# Fitting a nanobody to a PqqD family protein

This site on a PqqD family protein from unclassified Zetaproteobacteria poses a mixed chemical problem. A strand offers backbone hydrogen bonds, neighboring helices present nonpolar side chains among polar ones, and acidic residues flank both. A binder has to cover the greasy surface without stranding polar groups away from water. All structures here are computed, and each effect reflects a prediction model's rating of the interface rather than a measurement.

Target sequence: MPLPEHPEKIANLSSEELEGLDEVIYVRPDTGASFSLNLTAAAVLDLCDGKRSRTDIAGIIAGGTGGGTDMTRVCDDVDTILKQFVDCGLIRAAD

Starting nanobody: QVQLVESGGGVVQPGRSLRLSCAASGSLAEFDWIGWYRQAPGKQRELVASINVADGSINYADSVKGRFTISRDNSKNTMYLQMNSLKPEDTAVYYCYAGKLLYRSRGSEIYEVYWGQGTQVTVSS

Backbone model:
Amino acid sequence: MPLPEHPEKIANLSSEELEGLDEVIYVRPDTGASFSLNLTAAAVLDLCDGKRSRTDIAGIIAGGTGGGTDMTRVCDDVDTILKQFVDCGLIRAAD
Amino acid sequence: QVQLVESGGGVVQPGRSLRLSCAASGSLAEFDWIGWYRQAPGKQRELVASINVADGSINYADSVKGRFTISRDNSKNTMYLQMNSLKPEDTAVYYCYAGKLLYRSRGSEIYEVYWGQGTQVTVSS
């Protein structure tokens, strides 16, 4: 399944941070399905604004880890989690 | 689609006990984590107690350790929260929760989670 070039969170996705935990709860407004993402996964989802490319997202994630990170691995990791976001219905599928 | 329904909330005086129940419409054994969260007015929802389904290990928030006990009855697909020595600070809506791992790789984790509707516990003199 092709990934969107500019990943975008679905409209009206609600979120709640849990006290004392490194997790964020997201709820799909269309189905009510609920997902818990740790901060690393939530950071990727938060960057899915429909304007950033997958490579832009990977660049931001790699920069946050202090540089020197294998960019190919970061891109692969980002693509893998984006596929899961499509499967969960948290980001829009490719047109 | 698993549904969770809490019961057992109410209004009690400080020092008293309550037992909350959470009935699941499906098998609790299929989840990776089950437990209880609570949300006091104006605060974020916080963990109270959890069970790792695979190994049976239990985690409690420091604020309830020694006073609250989480347990489950697999034959009834029900989990429980025994709340002893209740304090006004325990006043909150209590939610049962079940989580199933969907994705774990290189520090990222995603769970599909199911919440009950909540049951109110009020501890007041």

The nanobody's CDR3 loop runs along target Ser34 to Asn38 and reaches the helical face spanning Asp77 to Phe85. Its framework meets target Glu16, Leu18, Glu19, Leu21 and Ile25. This design is the first baseline, and a candidate's substitutions carry forward only if it outranks the current baseline.

## Y103S, R106Y and I110T

Binder Tyr103 lies against target Thr80, Ile81 and Gln84, Arg106 forms a salt bridge with target Asp77, and Ile110 touches target Leu37, Ile81, Gln84 and Phe85. The candidate ranks worse. Tyr106 finds additional partners, but Ser103 keeps only target Gln84 and Thr110 only Leu37. Smaller, polar side chains probably cover this surface less well.

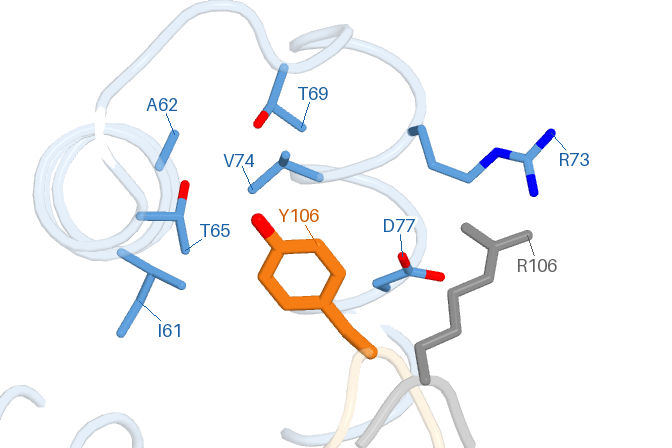
R106Y near target Ile61, Thr65, Val74 and Asp77, with the old side chain gray, the new one orange and target residues blue. Here and below, any dashes link polar atoms that lie close in one sampled model; some don't hold up in repeat predictions, and the text doesn't count them.

## R106K, G107N and S108K

Next to the Arg106 salt bridge, binder Gly107 hydrogen-bonds through its backbone to target Asn38, and Ser108 touches target Ala41. Predicted affinity decreases. Lys108 spreads over target Thr40, Ala41, Val44 and Ile81, while Lys106 has no stable partner. Placing a charge on that largely nonpolar patch may contribute, though the contacts do not settle the cause.

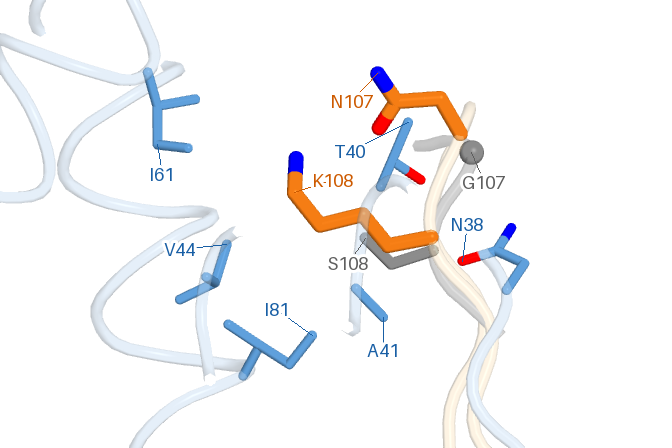
S108K and G107N beside target Asn38, Thr40, Ala41 and Ile81.

## Y103F

This substitution removes the hydroxyl from the binder ring resting on target Thr80, Ile81 and Gln84. It is predicted to be tolerated, with no gain. Phe103 keeps the same partners, suggesting that the hydroxyl adds little.

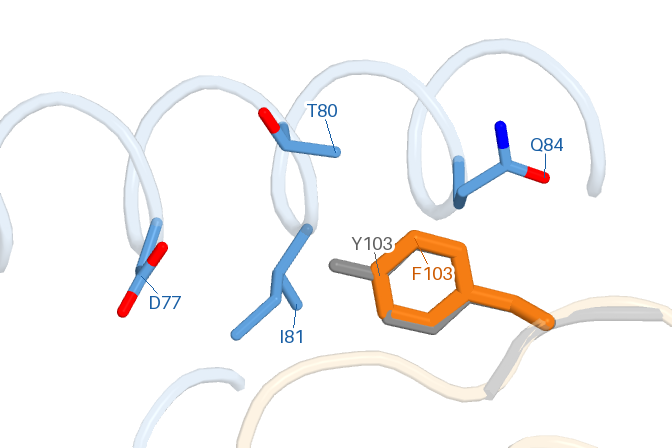
Y103F against target Thr80, Ile81 and Gln84.

## Y103T, G107M and S108R

Binder Tyr103 covers the target helix around Ile81, while Gly107 and Ser108 meet target Asn38 and Ala41. The ranking is essentially unchanged. Thr103 hydrogen-bonds to target Gln84, the Met107 backbone adds a bond to target Thr40, and Arg108 lies across target Thr40, Ala41 and Ile81. These gains may offset the lost ring.

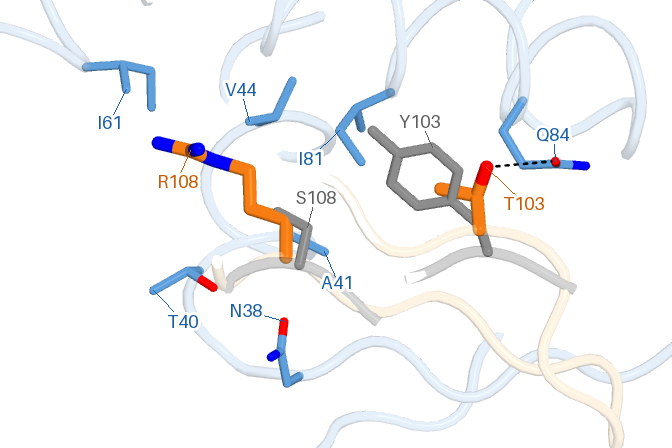
S108R and Y103T with target Thr40, Ala41, Ile81 and Gln84.

## S108Q, I110N and E112W

Binder Ser108 touches target Ala41, Ile110 sits between target Leu37 and Phe85, and Glu112 leans on target Phe35. Predicted affinity decreases sharply. No reliable arrangement of the complex emerges, so new contacts cannot be read. An amide in the nonpolar setting of Ile110 is one plausible cause.

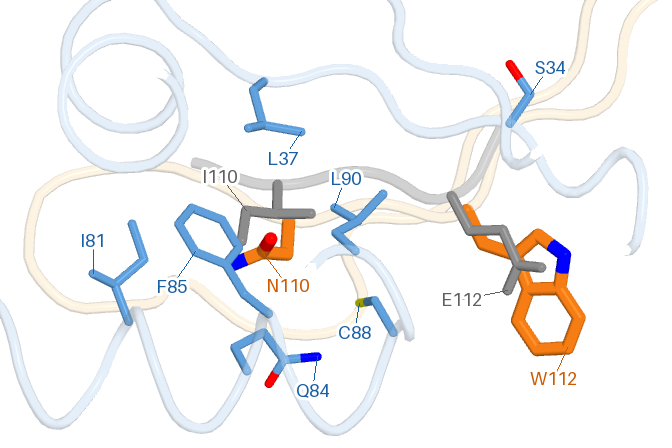
I110N and E112W overlaid on the baseline pose, near target Ser34, Leu37 and Phe85.

## L102Q, R106N and E112Y

Binder Leu102 and Glu112 both contact target Phe35, and Arg106 pairs with target Asp77. The combination is predicted to be severely damaging, and the nanobody's placement becomes uncertain. Disturbing both neighbors of that phenylalanine could be responsible, but no substitution is isolated.

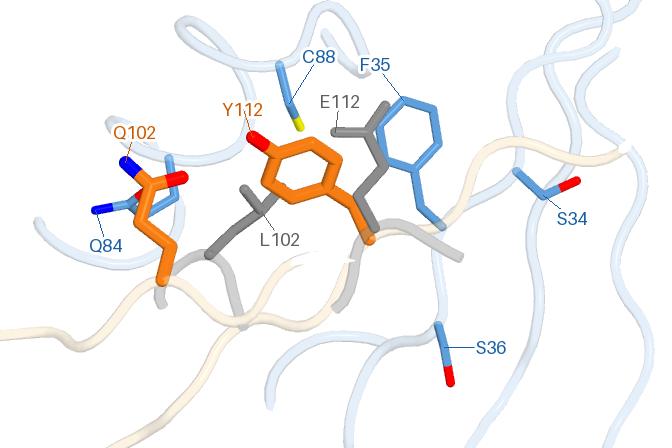
E112Y and L102Q near target Ser34, Phe35 and Gln84.

## I110V

Valine trims a carbon from binder Ile110, which touches target Leu37, Ile81, Gln84 and Phe85. Predicted affinity holds about level. Val110 retains only target Leu37, so a nonpolar, branched side chain may matter more here than full reach.

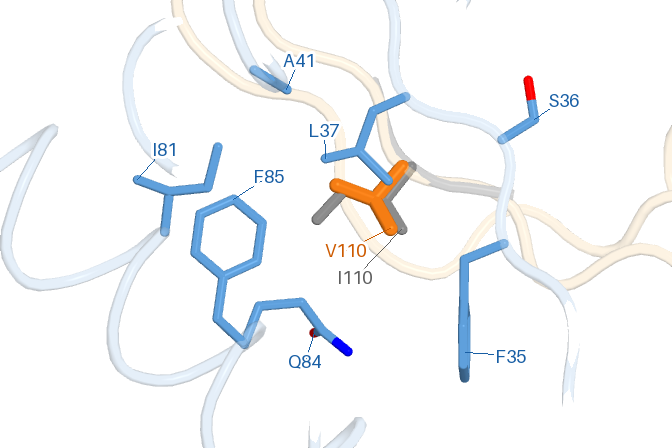
I110V among target Leu37, Ile81, Gln84 and Phe85.

## R106H, I110H and V113G

Binder Arg106 and Ile110 contact the target helix, while Val113 pairs its backbone with target Ser34 and rests against Phe35. This candidate ranks far worse and yields no dependable pose. Histidine may be too polar or bulky at 110, and glycine may loosen the strand pairing.

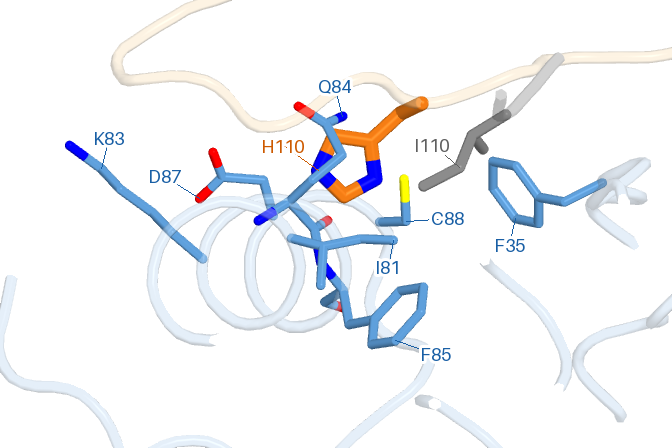
I110H overlaid on the baseline pose, near target Phe35, Ile81, Gln84 and Phe85.

## G107Y

Binder Gly107, bonded through its backbone to target Asn38, receives an aromatic side chain. The ranking hardly moves. Tyr107 keeps that bond, adds one to target Thr40 and touches Thr65, while binder Arg106 loses its salt bridge. Gains and losses may cancel.

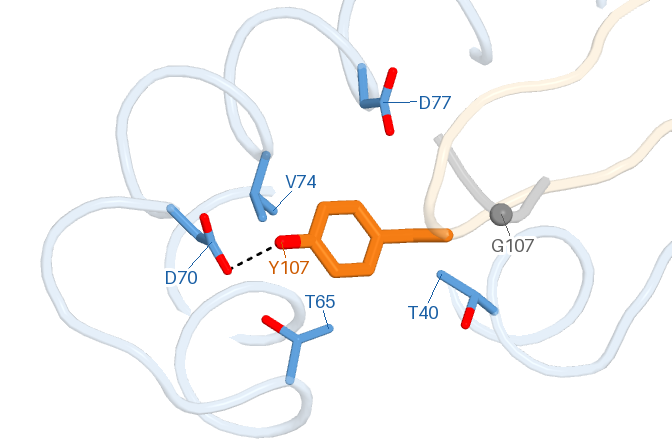
G107Y near target Thr40, Thr65 and Asp77.

## R106N

Binder Arg106 pairs with target Asp77 but also lies close to the target's positively charged Arg73. Predicted affinity increases, and this candidate becomes the baseline. Asn106 hydrogen-bonds to the same aspartate, probably keeping a useful contact while shedding the repulsion. The earlier collapse with R106N therefore likely involves its companion substitutions.

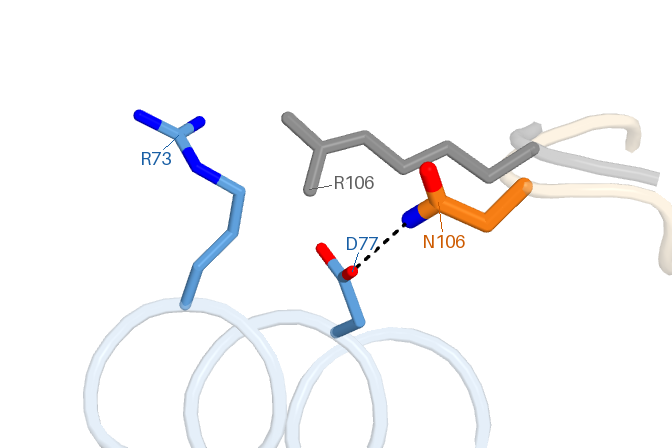
R106N beside target Arg73 and Asp77.

## Y103L, S108A and E112R

Binder Tyr103 rests on the target helix, Ser108 on target Ala41 and Glu112 on target Phe35. Together the substitutions are predicted to be advantageous, and all enter the baseline. Leu103 preserves the helix contacts, Ala108 adds target Thr40 and Ile81, and Arg112 adds target Ala33 and a hydrogen bond to the Ser34 backbone. Closer nonpolar fit and a positive charge facing an acidic protein may both help, but their shares cannot be separated.

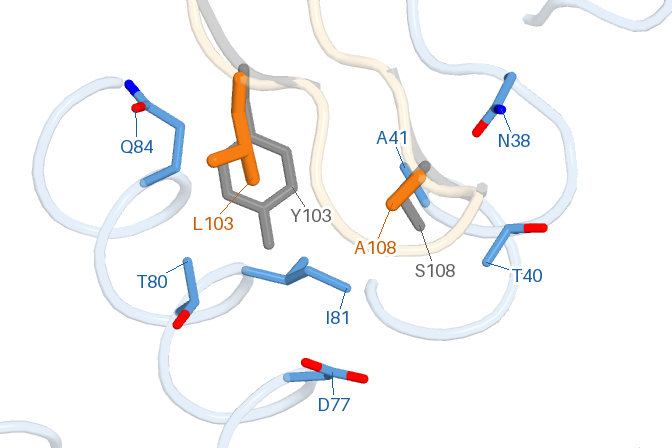
Y103L and S108A with target Thr40, Ala41, Thr80, Ile81 and Gln84.

## S105D, A108P and I110L

Binder Ser105 only grazes target Thr80, Ala108 sits against target Thr40, Ala41 and Ile81, and Ile110 reaches target Leu37, Ala41, Gln84 and Phe85. The result ranks worse. Asp105 lands near target Asp77, which binder Asn106 no longer contacts. Pro108 keeps its neighbors, while Leu110 trades target Ala41 and Phe85 for Phe35. Charge repulsion and altered shape are both plausible costs.

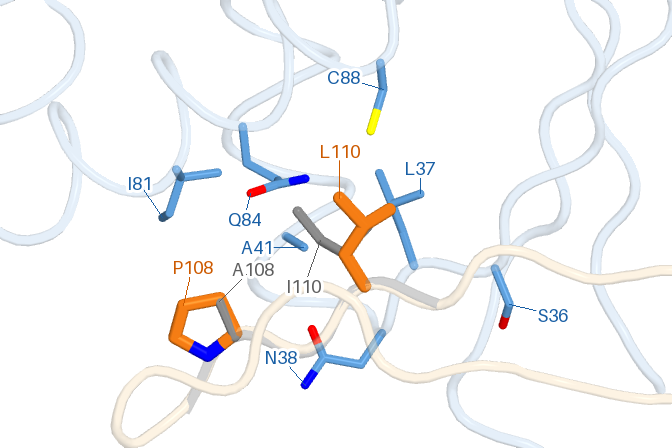
I110L and A108P near target Leu37, Ala41, Ile81 and Gln84.

## A29S, W33Y and N106G

Binder Ala29 and Trp33, in CDR1, make no persistent target contact, whereas Asn106 bonds to target Asp77. The set is predicted to be tolerated, without improvement. The CDR1 positions stay disengaged, and Gly106 merely brushes target Thr40 and Asp77. This suggests that the benefit of R106N comes more from removing arginine than from the new bond.

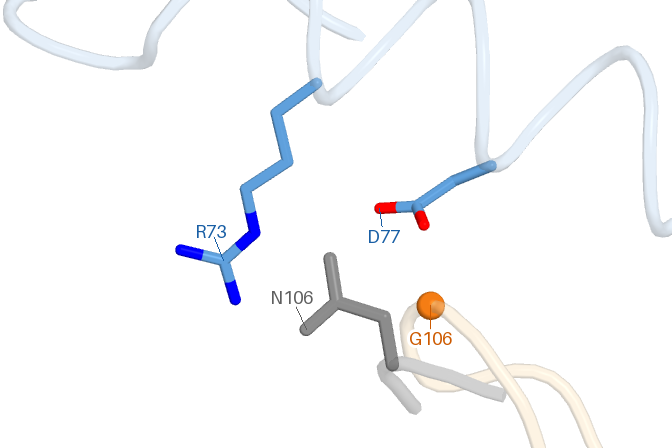
N106G beside target Arg73 and Asp77.

## L102D, I110N and V113L

Binder Leu102 and Val113 both touch target Phe35, and Ile110 contacts the patch around target Leu37. A large decrease in predicted affinity follows, with no trustworthy pose. The likely cost is stripping water from an aspartate and an asparagine where hydrocarbon sat before.

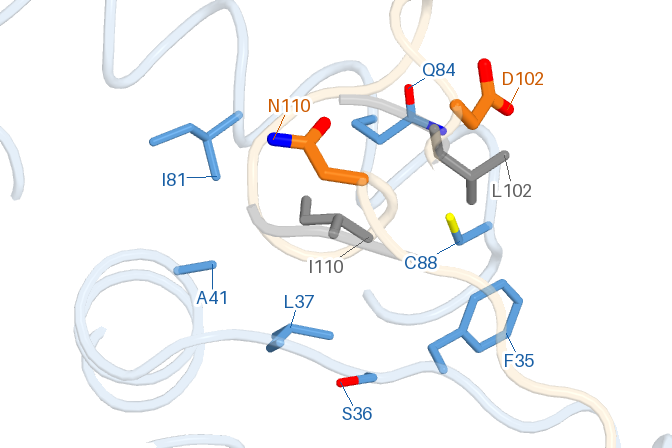
I110N and L102D overlaid on the baseline pose, near target Phe35, Leu37 and Gln84.

## G99K, Y111W and V113I

Binder Gly99 has no regular partner, while Tyr111 and Val113 pair their backbones with target Ser36 and Ser34. The candidate ranks better and becomes the baseline. Lys99 forms a salt bridge with target Glu23, Trp111 lies against target Ser36, and Ile113 extends to target Ile25. The gain probably comes from adding contacts around an intact backbone pairing.

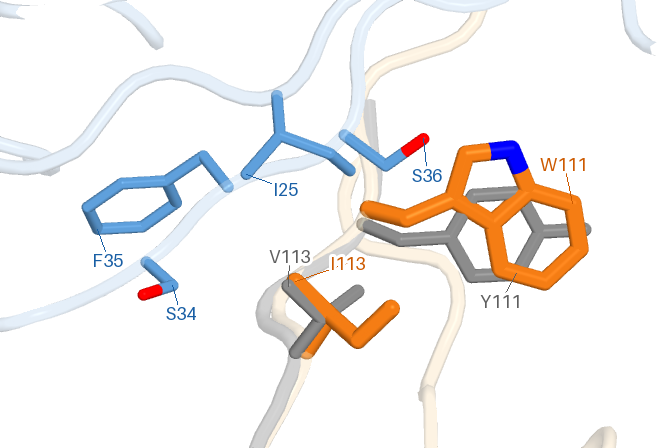
V113I and Y111W along target Ile25, Ser34, Phe35 and Ser36.

## L102A, N106K and I113L

Binder Leu102 touches target Phe35, Asn106 touches target Asp77, and Ile113 spans target Ile25, Ser34 and Phe35. These substitutions are predicted to be damaging. Leu113 keeps its partners and adds target Ser36, but Ala102 exchanges target Phe35 for Gln84, and Lys106 approaches target Arg73. Lost nonpolar cover and renewed repulsion are the likelier causes.

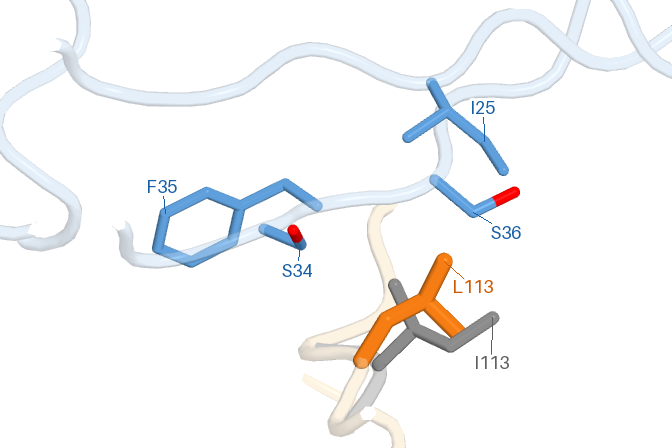
I113L with target Ile25, Ser34, Phe35 and Ser36.

## W111Y

Binder Trp111, which both rests on target Ser36 and pairs with its backbone, reverts to tyrosine. Predicted affinity is about the same, so the baseline keeps tryptophan. Tyr111 retains just the backbone bond, which points to G99K, V113I or both as the source of the earlier gain.

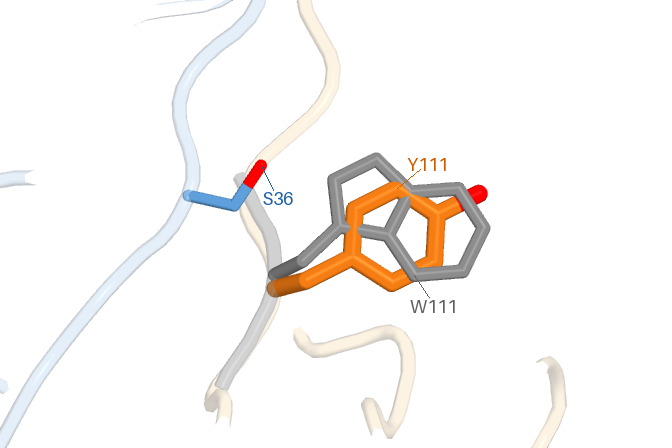
W111Y beside target Ser36.

## L102T, A108T and I110S

Binder Leu102 covers target Phe35, Ala108 sits by target Ala41, and Ile110 meets target Leu37, Gln84 and Phe85. With hydroxyls at all these positions, the candidate ranks far worse. Thr108 holds its contacts, but Thr102 only skims target Gln84, and Ser110 keeps only target Leu37. Loss of hydrophobic burial at 102 and 110 is the probable reason.

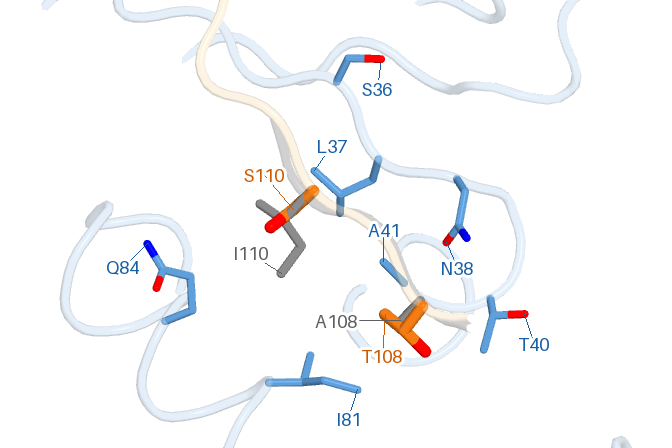
A108T and I110S near target Leu37, Thr40, Ala41 and Ile81.

## K99R

Arginine replaces binder Lys99, the salt-bridge partner of target Glu23. Predicted affinity decreases, and lysine stays. Arg99 still forms the bridge, and although binder Gln44 loses touch with target Glu19, the contacts do not clearly explain the drop.

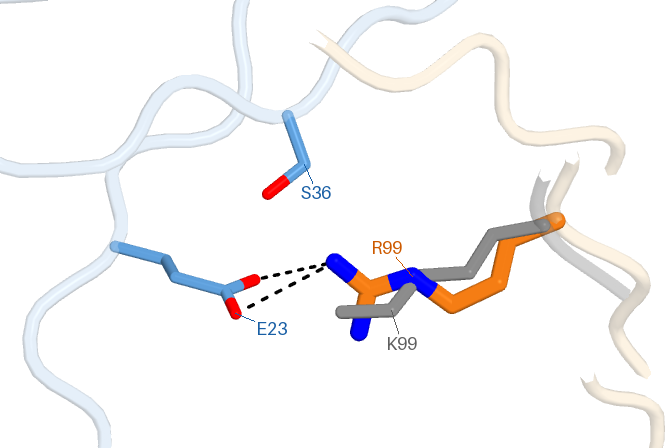
K99R near target Glu23 and Ser36.

## The resulting design and what the site favors

The best design overall carries G99K, Y103L, R106N, S108A, Y111W, E112R and V113I. It ranks far better than the start, and its interface is confidently predicted.

Final sequence: QVQLVESGGGVVQPGRSLRLSCAASGSLAEFDWIGWYRQAPGKQRELVASINVADGSINYADSVKGRFTISRDNSKNTMYLQMNSLKPEDTAVYYCYAKKLLLRSNGAEIWRIYWGQGTQVTVSS

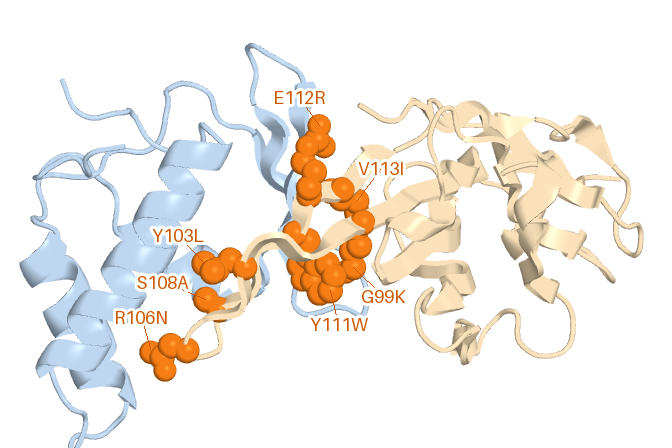
The final complex, with the target pale blue, the binder pale orange and side chains that differ from the start as orange spheres.

The predictions favor a CDR3 whose backbone at 109, 111 and 113 pairs with target Asn38, Ser36 and Ser34, with nonpolar side chains alongside. These are leucine at binder 102 against target Phe35, isoleucine or valine at 110 against target Leu37, and isoleucine at 113 toward target Ile25. Binder Leu103 and Ala108 suit the helical face and Arg112 the strand, though they are supported only as a group. Positions 103, 107 and 111 accept some variety, and the framework contacts remain untested.

At the charged edges, the predictions favor lysine over arginine at binder 99, facing target Glu23, and a small neutral residue at 106, near target Arg73 and Asp77. They argue against positive charge at 106 and, less firmly, an acid at 105. Above all, they disfavor polar replacements at binder 102 and 110: every candidate carrying one ranks worse, usually far worse, although each also carries other substitutions.